The surface this nanobody covers is a patch of strands and neighboring loops, offering both greasy side chains and exposed backbone. It belongs to a carboxypeptidase regulatory-like domain-containing protein from Blastopirellula, possibly a single domain of it.

Target sequence: MLRMTMWSAIALAAIAAIGCGGRTEKIVPVSGTVFVDGEPMKAGVDGFITLAPPSGRPAIGKIDGSTGRFTLTTYEEGDGAVVGTHEVSVTVNAIGRGGNPASLIPEKYQDLSTSGLTAKVDGPTDSLKIELEGPLKTNVKSYDPRALGDDPGF

Starting nanobody: QVKLEESGGGLVQAGRSLRLSCAASEHFFFIPMMGWFRQAPGKERESVAVINGGDGSTSYADSVKGRFTISRDNAKKTLYLQMNSLKPEDTAVYYCAALSAFSPSYYSWGQGTQVTVSS

Backbone model:
């Protein structure tokens, strides 16, 4: 259960500015699906998606590994993303050699600077589409954590 | 950035058990992958056990399979390593590592805890 949405919201500077020179950012609910080669990203492992506006706080969502769906959070769980155009990154990893993360999608998508992905948020939506080119690695085997309790070696 | 603090290390006789703990500064929702690594004097740091929060899968070094168990307690934001049947070869500094959803390319590391196994 998430009690804290993020790393210590210590700098939660409520910018309740009446008559200030800045704009109050509008945050709208956003959910959607990540696709790989036109199919929902059913990686079998939960991933993460980040939408970063040109300035301000990014929105982050967990991508359900069975459906490819995500819901974005910026400040409070499920509140969405600011209106505007965002750079996007997507990660989904298995455990690789030497315990290192091994990406199930092309590694360029992991960083905002290399992903080449963008998304436009115009208003509330439950159908935002994030489209990646593959491959998507599926059926990547990991050790079953419960198997280590068995006495017989197999 | 995720902050990690290991505890539970110490001096222990071979054949005995020890449980390491790693407290994380963030909810595991934001930490898709965590693990234990170790570094013996004069050797490179090596993976001991890793857990993937995305599917619950684990990986163990061959040298610890059947003896060590990695687990997480989400409510306490704590990663554990149960180390049974300890051997002198397990002597090392043990590090907690976490892959944050906010900085997904590289592990963040704790300061380490010394485990010394005597004959």
């Amino acid at each position: 259960m998430l009690r804290m949405t993020m790393w210590s919201a210590i700098a939660l500077a409520a910018i309740a500015a009446i008559g200030c020179g800045g704009r109050t950012e509008k945050i709208v609910p956003v959910s959607g699906t990540v696709f790989v080669d036109g199919e929902p990203m059913k990686a079998g492992v939960d991933g993460f998606i980040t939408l970063a506006p040109p300035s301000g706080r990014p929105a982050i969502g967990k991508i359900d590994g069975s459906t490819g769906r995500f819901t974005l959070t910026t400040y409070e769980e499920g509140d969405g993303a600011v209106v505007g155009t965002h750079e996007v990154s997507v990660t989904v990893n298995a455990i690789g050699r030497g315990g290192n993360p091994a990406s199930l999608i092309p590694e360029k998508y992991q960083d905002l600077s290399t992903s080449g992905l963008t998304a436009k948020v115009d208003g509330p939506t439950d159908s935002l589409k994030i489209e990646l080119e593959g491959p998507l690695k599926t059926n990547v085997k990991s050790y079953d954590p419960r198997a280590l309790g068995d006495d017989p070696g197999f | 950035q995720v902050k990690l603090e290991e505890s539970g290390g110490g001096l222990v006789q071979a054949g005995r058990s020890l449980r390491l703990s790693c407290a994380a500064s963030e909810h595991f929702f934001f930490i898709p992958m965590m693990g234990w690594f170790r570094q013996a004097p004069g050797k490179e740091r090596e993976s001991v056990a890793v857990i993937n929060g995305g599917d619950g899968s684990t990986s163990y070094a061959d040298s610890v399979k059947g003896r060590f168990t990695i687990s997480r307690d989400n409510a306490k934001k704590t990663l554990y390593l149960q180390m049974n049947s300890l051997k002198p070869e397990d002597t090392a500094v043990y590090y907690c590592a976490a892959l944050s959803a906010f900085s997904p390319s590289y592990y963040s590391w704790g300061q380490g805890t010394q485990v010394t196994v005597s004959s």

Numbering is sequential along each chain, and residues are the binder's unless marked as the target's. At the start, CDR1 and CDR3 meet the target's Phe48, Ile60 and Pro101, while CDR2 lies against its Val45 and Ile95. Every structure and outcome here comes from computation, with nothing measured in a lab. Each design is built on, and compared with, the incumbent, the best design so far.

## Design 1

With serine in place of Pro32, proline in place of Ala101, tryptophan in place of Ser105 and glutamate in place of Tyr106, the nanobody is predicted to bind more tightly and becomes the incumbent. Ser32 keeps touching the target's Phe48, and Pro101 of CDR3 extends from that ring to the target's Ile60. Trp105 settles against the target's Gln110 and Asp111, while Glu106 makes no lasting contact. Broader packing may help, but the pose shifts and no single replacement can take the credit.

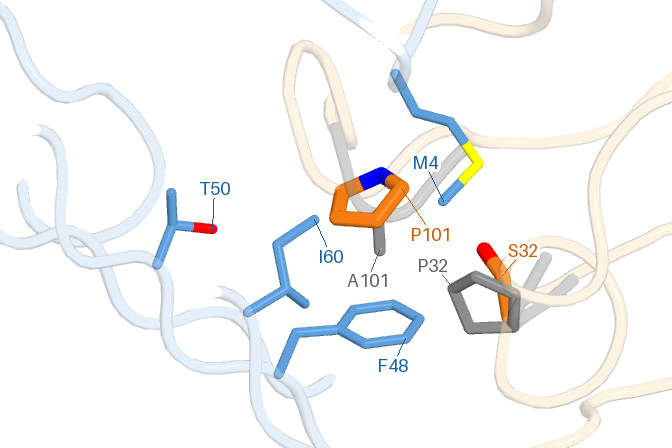
Pro101 and Ser32 are shown with the target's Phe48, Thr50 and Ile60, with old side chains gray, new ones orange and target residues blue. The close-ups each come from a single predicted structure, whose polar contacts are dashed; the description keeps to bonds found in a majority of the models.

## Design 2

Isoleucine in place of Ser108 leaves predicted binding about the same, and the incumbent stays. Neither side chain at this CDR3 position steadily touches the target, so the added hydrophobic surface apparently goes unused.

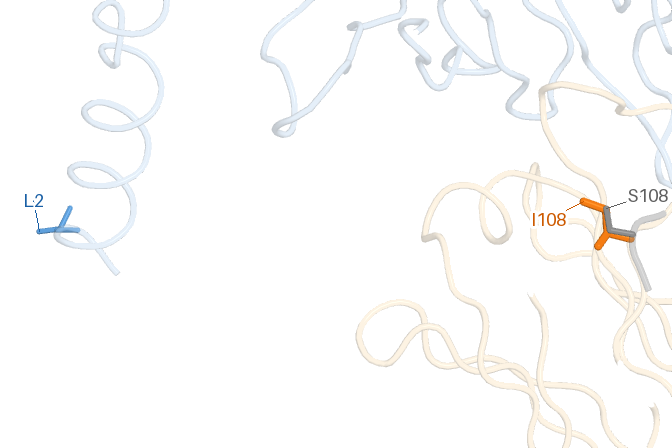
Isoleucine replaces Ser108, drawn with the target's Leu2.

## Design 3

Alanine in place of Ser32, isoleucine in place of Met33, phenylalanine in place of Asn52 and alanine in place of Pro101 give a far poorer predicted binder, which is discarded. In CDR2, Asn52 hydrogen-bonds to the backbone of the target's Asn93; phenylalanine cannot, and rests on the target's Val45 instead. Ile33 reaches the target's Ala94 but loses its Pro101, and Ala101 loses the target's Ile60. Any of these losses could contribute.

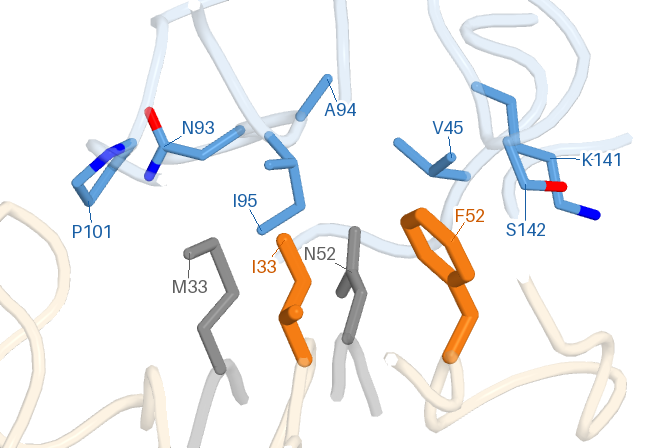
Ile33 and Phe52 appear with the target's Val45, Asn93, Ala94 and Ile95.

## Design 4

Leucine in place of Met33 is predicted to boost binding, making a new incumbent. This CDR1 side chain still packs against the target's Ile95 and Pro101 and now meets its Ala94 too. As the pose adjusts, Tyr107 also packs against the target's Gly99 and Pro101. Branched leucine seems to fit this nonpolar patch better than the longer, more flexible methionine.

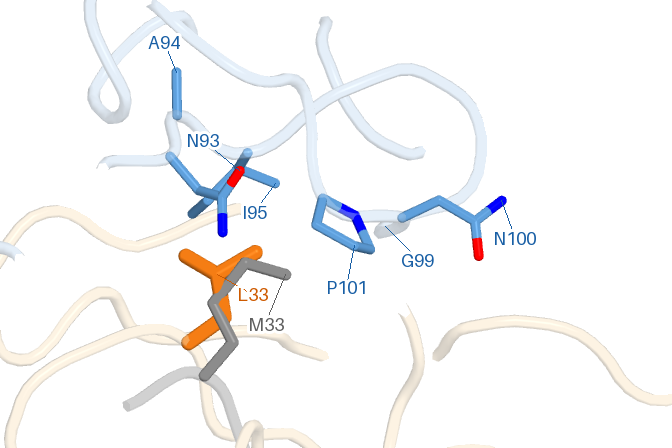
Leucine replaces Met33 beside the target's Ala94, Ile95 and Pro101.

## Design 5

This design has alanine in place of Ser32, isoleucine in place of Leu33, leucine in place of Asn52 and arginine in place of Trp105. It is expected to be a much weaker binder and is dropped. Arg105 gains a salt bridge to the target's Asp111, but Ile33 loses the target's Ala94 and Ile95. Leu52 cannot hydrogen-bond to the target's Asn93, and Gly54 loses its backbone bond to the target's Asp46. The new charge pair apparently cannot make up for such losses.

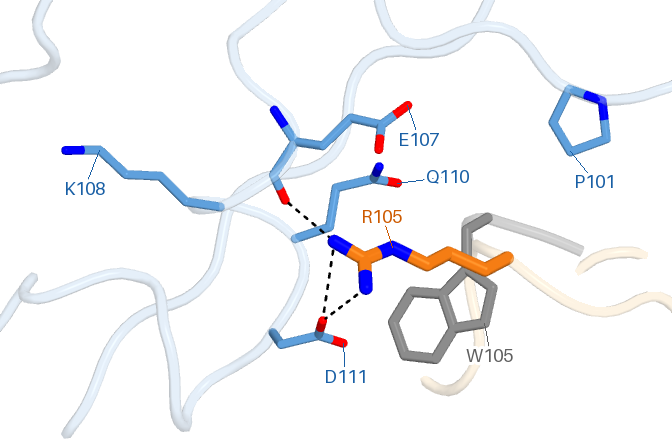
Arginine replaces Trp105 near the target's Glu107, Gln110 and Asp111.

## Design 6

Isoleucine in place of Gly54 is predicted to diminish binding sharply, so glycine stays. The new side chain touches the target's Asp46, Phe48 and Lys62, but the backbone hydrogen bond to that aspartate disappears, as does the bond from Asn52 to the target's Asn93. Glycine, having no side chain, probably lets CDR2 approach closely enough for the backbones to pair.

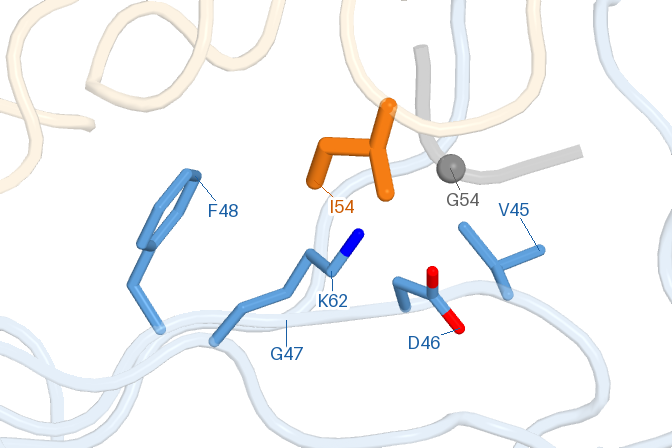
Isoleucine replaces Gly54 beside the target's Asp46, Phe48 and Lys62.

## Design 7

Phenylalanine in place of Gly53 and serine in place of Trp105 make a better predicted binder, which takes over as incumbent. Phe53 has no steady partner, and Ser105 only grazes the target where tryptophan lay against its Gln110 and Asp111. The pose shifts, bringing Leu99 onto the target's Asn93 while other contacts lapse. The contacts do not explain this gain.

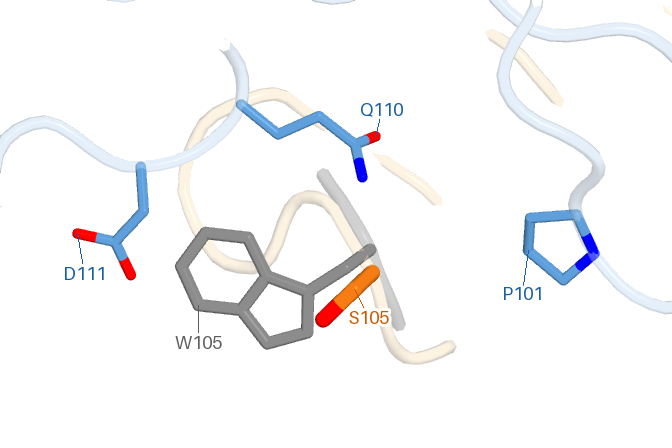
Serine replaces Trp105 near the target's Pro101, Gln110 and Asp111.

## Design 8

Glycine in place of Pro104 makes little difference to predicted binding and is not kept. Proline rests on the target's Gln110, whereas glycine merely brushes its Asp111, suggesting that this CDR3 contact carries little weight.

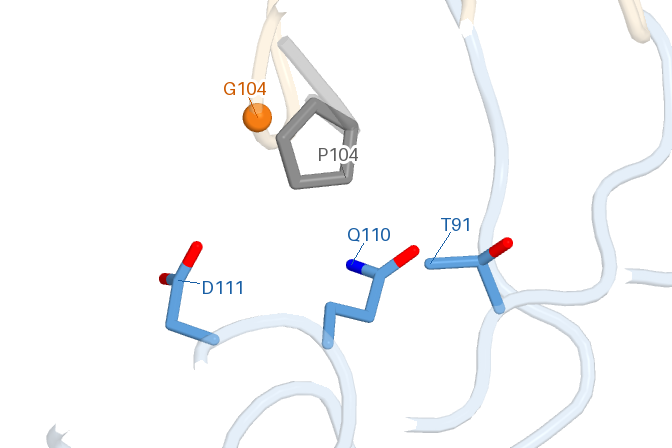
Glycine replaces Pro104 near the target's Thr91, Gln110 and Asp111.

## Design 9

Methionine in place of Ile51 and leucine in place of Pro101 are together expected to hurt, and the incumbent holds. Position 51 hardly touches the target either way. Leu101 adds the target's Ile60 to its contact with Phe48, but in the shifted pose Phe102 leaves that isoleucine and Phe30 leaves that phenylalanine. Leucine may be displacing its neighbors, though the pair is never separated.

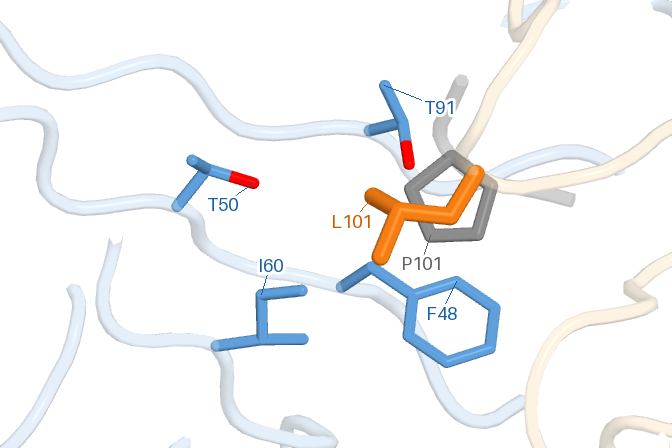
Leucine replaces the binder's Pro101 beside the target's Phe48 and Ile60.

## Design 10

CDR2 takes phenylalanine in place of Val50, tryptophan in place of Asn52, histidine in place of Gly54 and tyrosine in place of Thr58. The result is predicted to bind far more weakly and is set aside. The hydrogen bonds to the target's Asn93 and Asp46 give way to simple packing, Phe50 moves from the target's Ile95 to its Gly99, and Tyr58 scarcely makes contact. So many rings probably crowd a close-fitting loop.

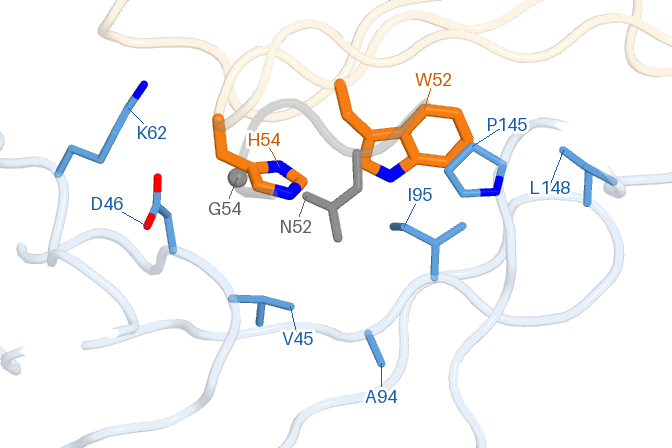
Trp52 and His54 appear with the target's Val45, Asp46 and Ile95.

## Design 11

Tryptophan in place of Asn52, on its own, is expected to hurt badly and is not adopted. The ring lies against the target's Val45 and Ile95 but gives up the hydrogen bond to its Asn93. Gly54 also loses its backbone bond, and Leu33 slips off the target's Ala94 and Pro101. Asparagine's small polar amide thus appears to hold the surrounding interface in register.

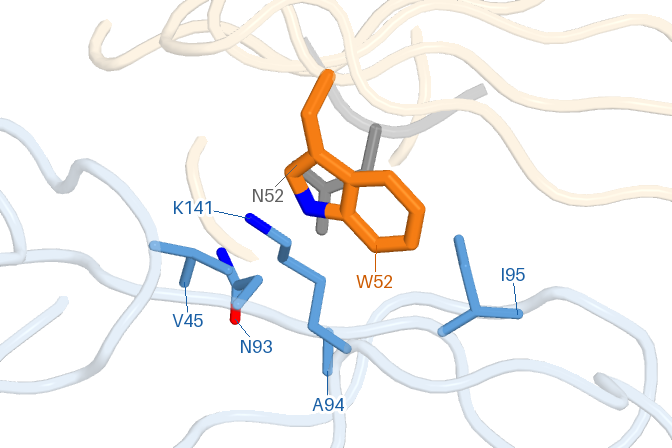
Tryptophan replaces Asn52 beside the target's Val45, Asn93 and Ile95.

## Design 12

Predicted binding is essentially unchanged with leucine in place of Ser59, so serine remains. Leucine keeps this CDR2 position against the target's Ile95 and also reaches its Tyr143, an extra contact with no evident benefit.

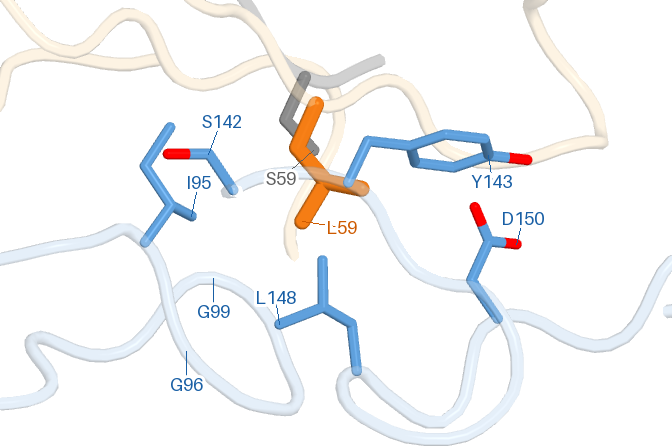
Leucine replaces Ser59 near the target's Ile95 and Tyr143.

## Design 13

Asparagine in place of Ser59 is expected neither to help nor to hurt, and the incumbent stands. It touches the target's Ile95 just as serine does. The position seems to accept polar and nonpolar side chains alike.

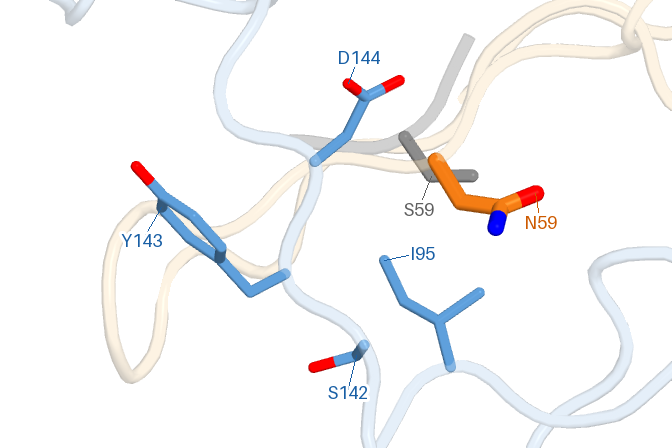
Asparagine replaces Ser59 near the target's Ile95.

## Design 14

Leucine in place of Phe53 and serine in place of Phe102 yield a poorer predicted binder, and neither is kept. Position 53 still has no steady contact. Ser102 loses the target's Ile60, and Phe30 comes away from the target's Phe48 and Ile60. Thinning this hydrophobic cluster is a plausible cause, although Leu53 may contribute.

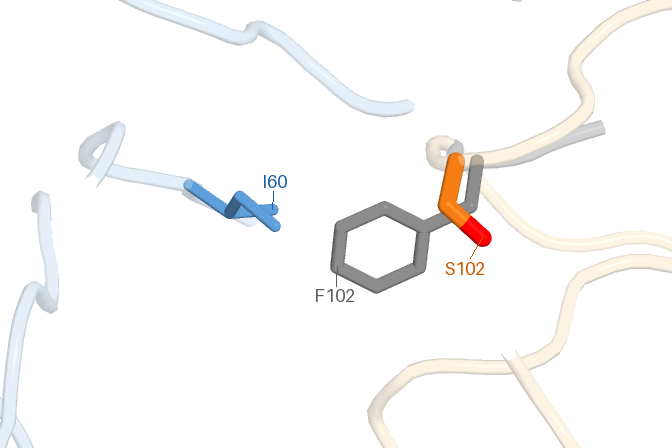
Serine replaces Phe102, drawn with the target's Ile60.

## Design 15

With threonine in place of Leu33 and asparagine in place of Pro104, the design is predicted to bind more weakly and is passed over. Short, polar threonine abandons the target's Ala94, Ile95 and Pro101, while Asn104 only skims the target's Gln110 and Asp111. Since glycine was tolerated at 104, losing leucine is the likelier cause.

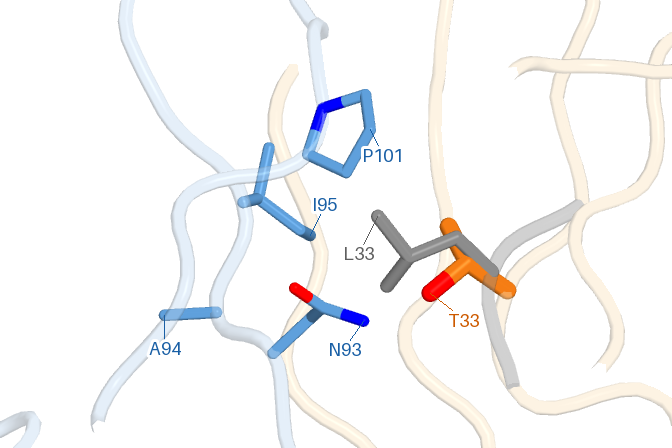
Threonine replaces Leu33 near the target's Ala94, Ile95 and Pro101.

## Design 16

Valine in place of Phe30 and tyrosine in place of Phe102 leave predicted binding roughly level, so the incumbent is retained. Val30 in CDR1 keeps the target's Phe48 but no longer reaches its Ile60, which Tyr102 still covers. Enough of the hydrophobic cluster seems to survive.

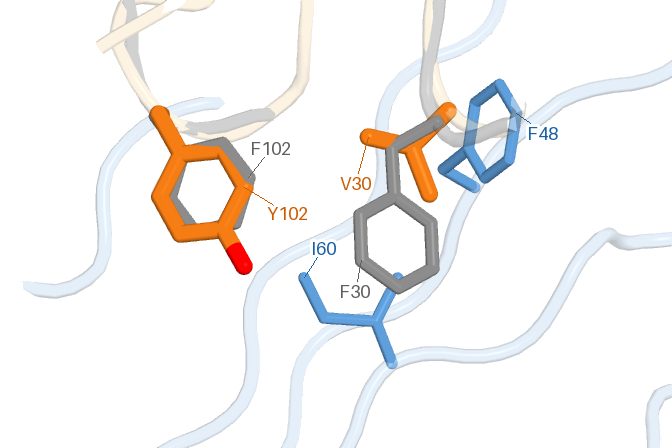
Val30 and Tyr102 appear with the target's Phe48 and Ile60.

## Design 17

Threonine in place of Asp55 and tyrosine in place of Phe102 are predicted to diminish binding, and are not carried forward. They keep the existing contacts with the target's Val45 and Ile60, respectively. However, Gly54 loses its backbone bond, Asn52 leaves the target's Ile95, and Leu33 leaves its Ala94. Tyr102 was tolerated alongside Val30, so suspicion falls on threonine, whose branched side chain may reshape the CDR2 turn.

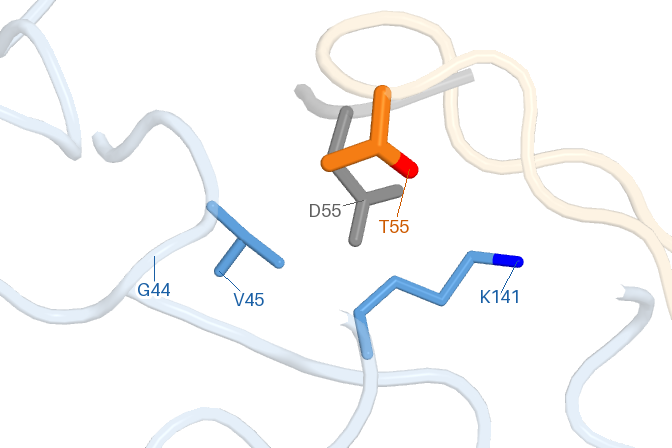
Threonine replaces Asp55 near the target's Gly44 and Val45.

## What the predictions favor

The best overall is design 7, expected to be a much stronger binder than the starting nanobody, with a confidently modelled interface. It differs from the start by Ser32, Leu33, Phe53, Pro101 and Glu106, while position 105 is serine again.

Final sequence: QVKLEESGGGLVQAGRSLRLSCAASEHFFFISLMGWFRQAPGKERESVAVINFGDGSTSYADSVKGRFTISRDNAKKTLYLQMNSLKPEDTAVYYCAALSPFSPSEYSWGQGTQVTVSS

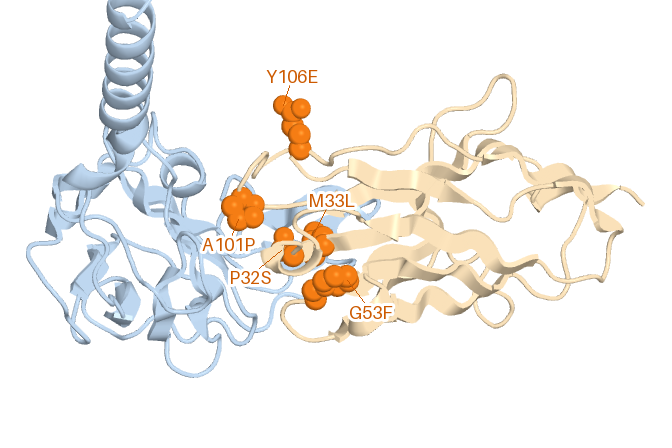
The final complex shows the target in pale blue and the binder in pale orange, with side chains that differ from the start as orange spheres.

The predictions favor a CDR2 that hydrogen-bonds to the target's backbone: asparagine at 52 for the target's Asn93, and glycine at 54 for its Asp46, probably supported by aspartate at 55. Around this anchor they favor nonpolar packing. Leucine at 33 suits the target's Ala94, Ile95 and Pro101. Proline at 101, a hydrophobic residue at 30 and an aromatic ring at 102 cover the target's Phe48 and Ile60, though the evidence for these comes from combined replacements. Positions 59, 104 and 108 appear tolerant of the side chains tried.

The modelled results argue against stripping down the hydrophobic side chains at 33 and 102 and, most strongly, against bulk at 52 or 54, where new packing comes at the cost of hydrogen bonds to the target's backbone.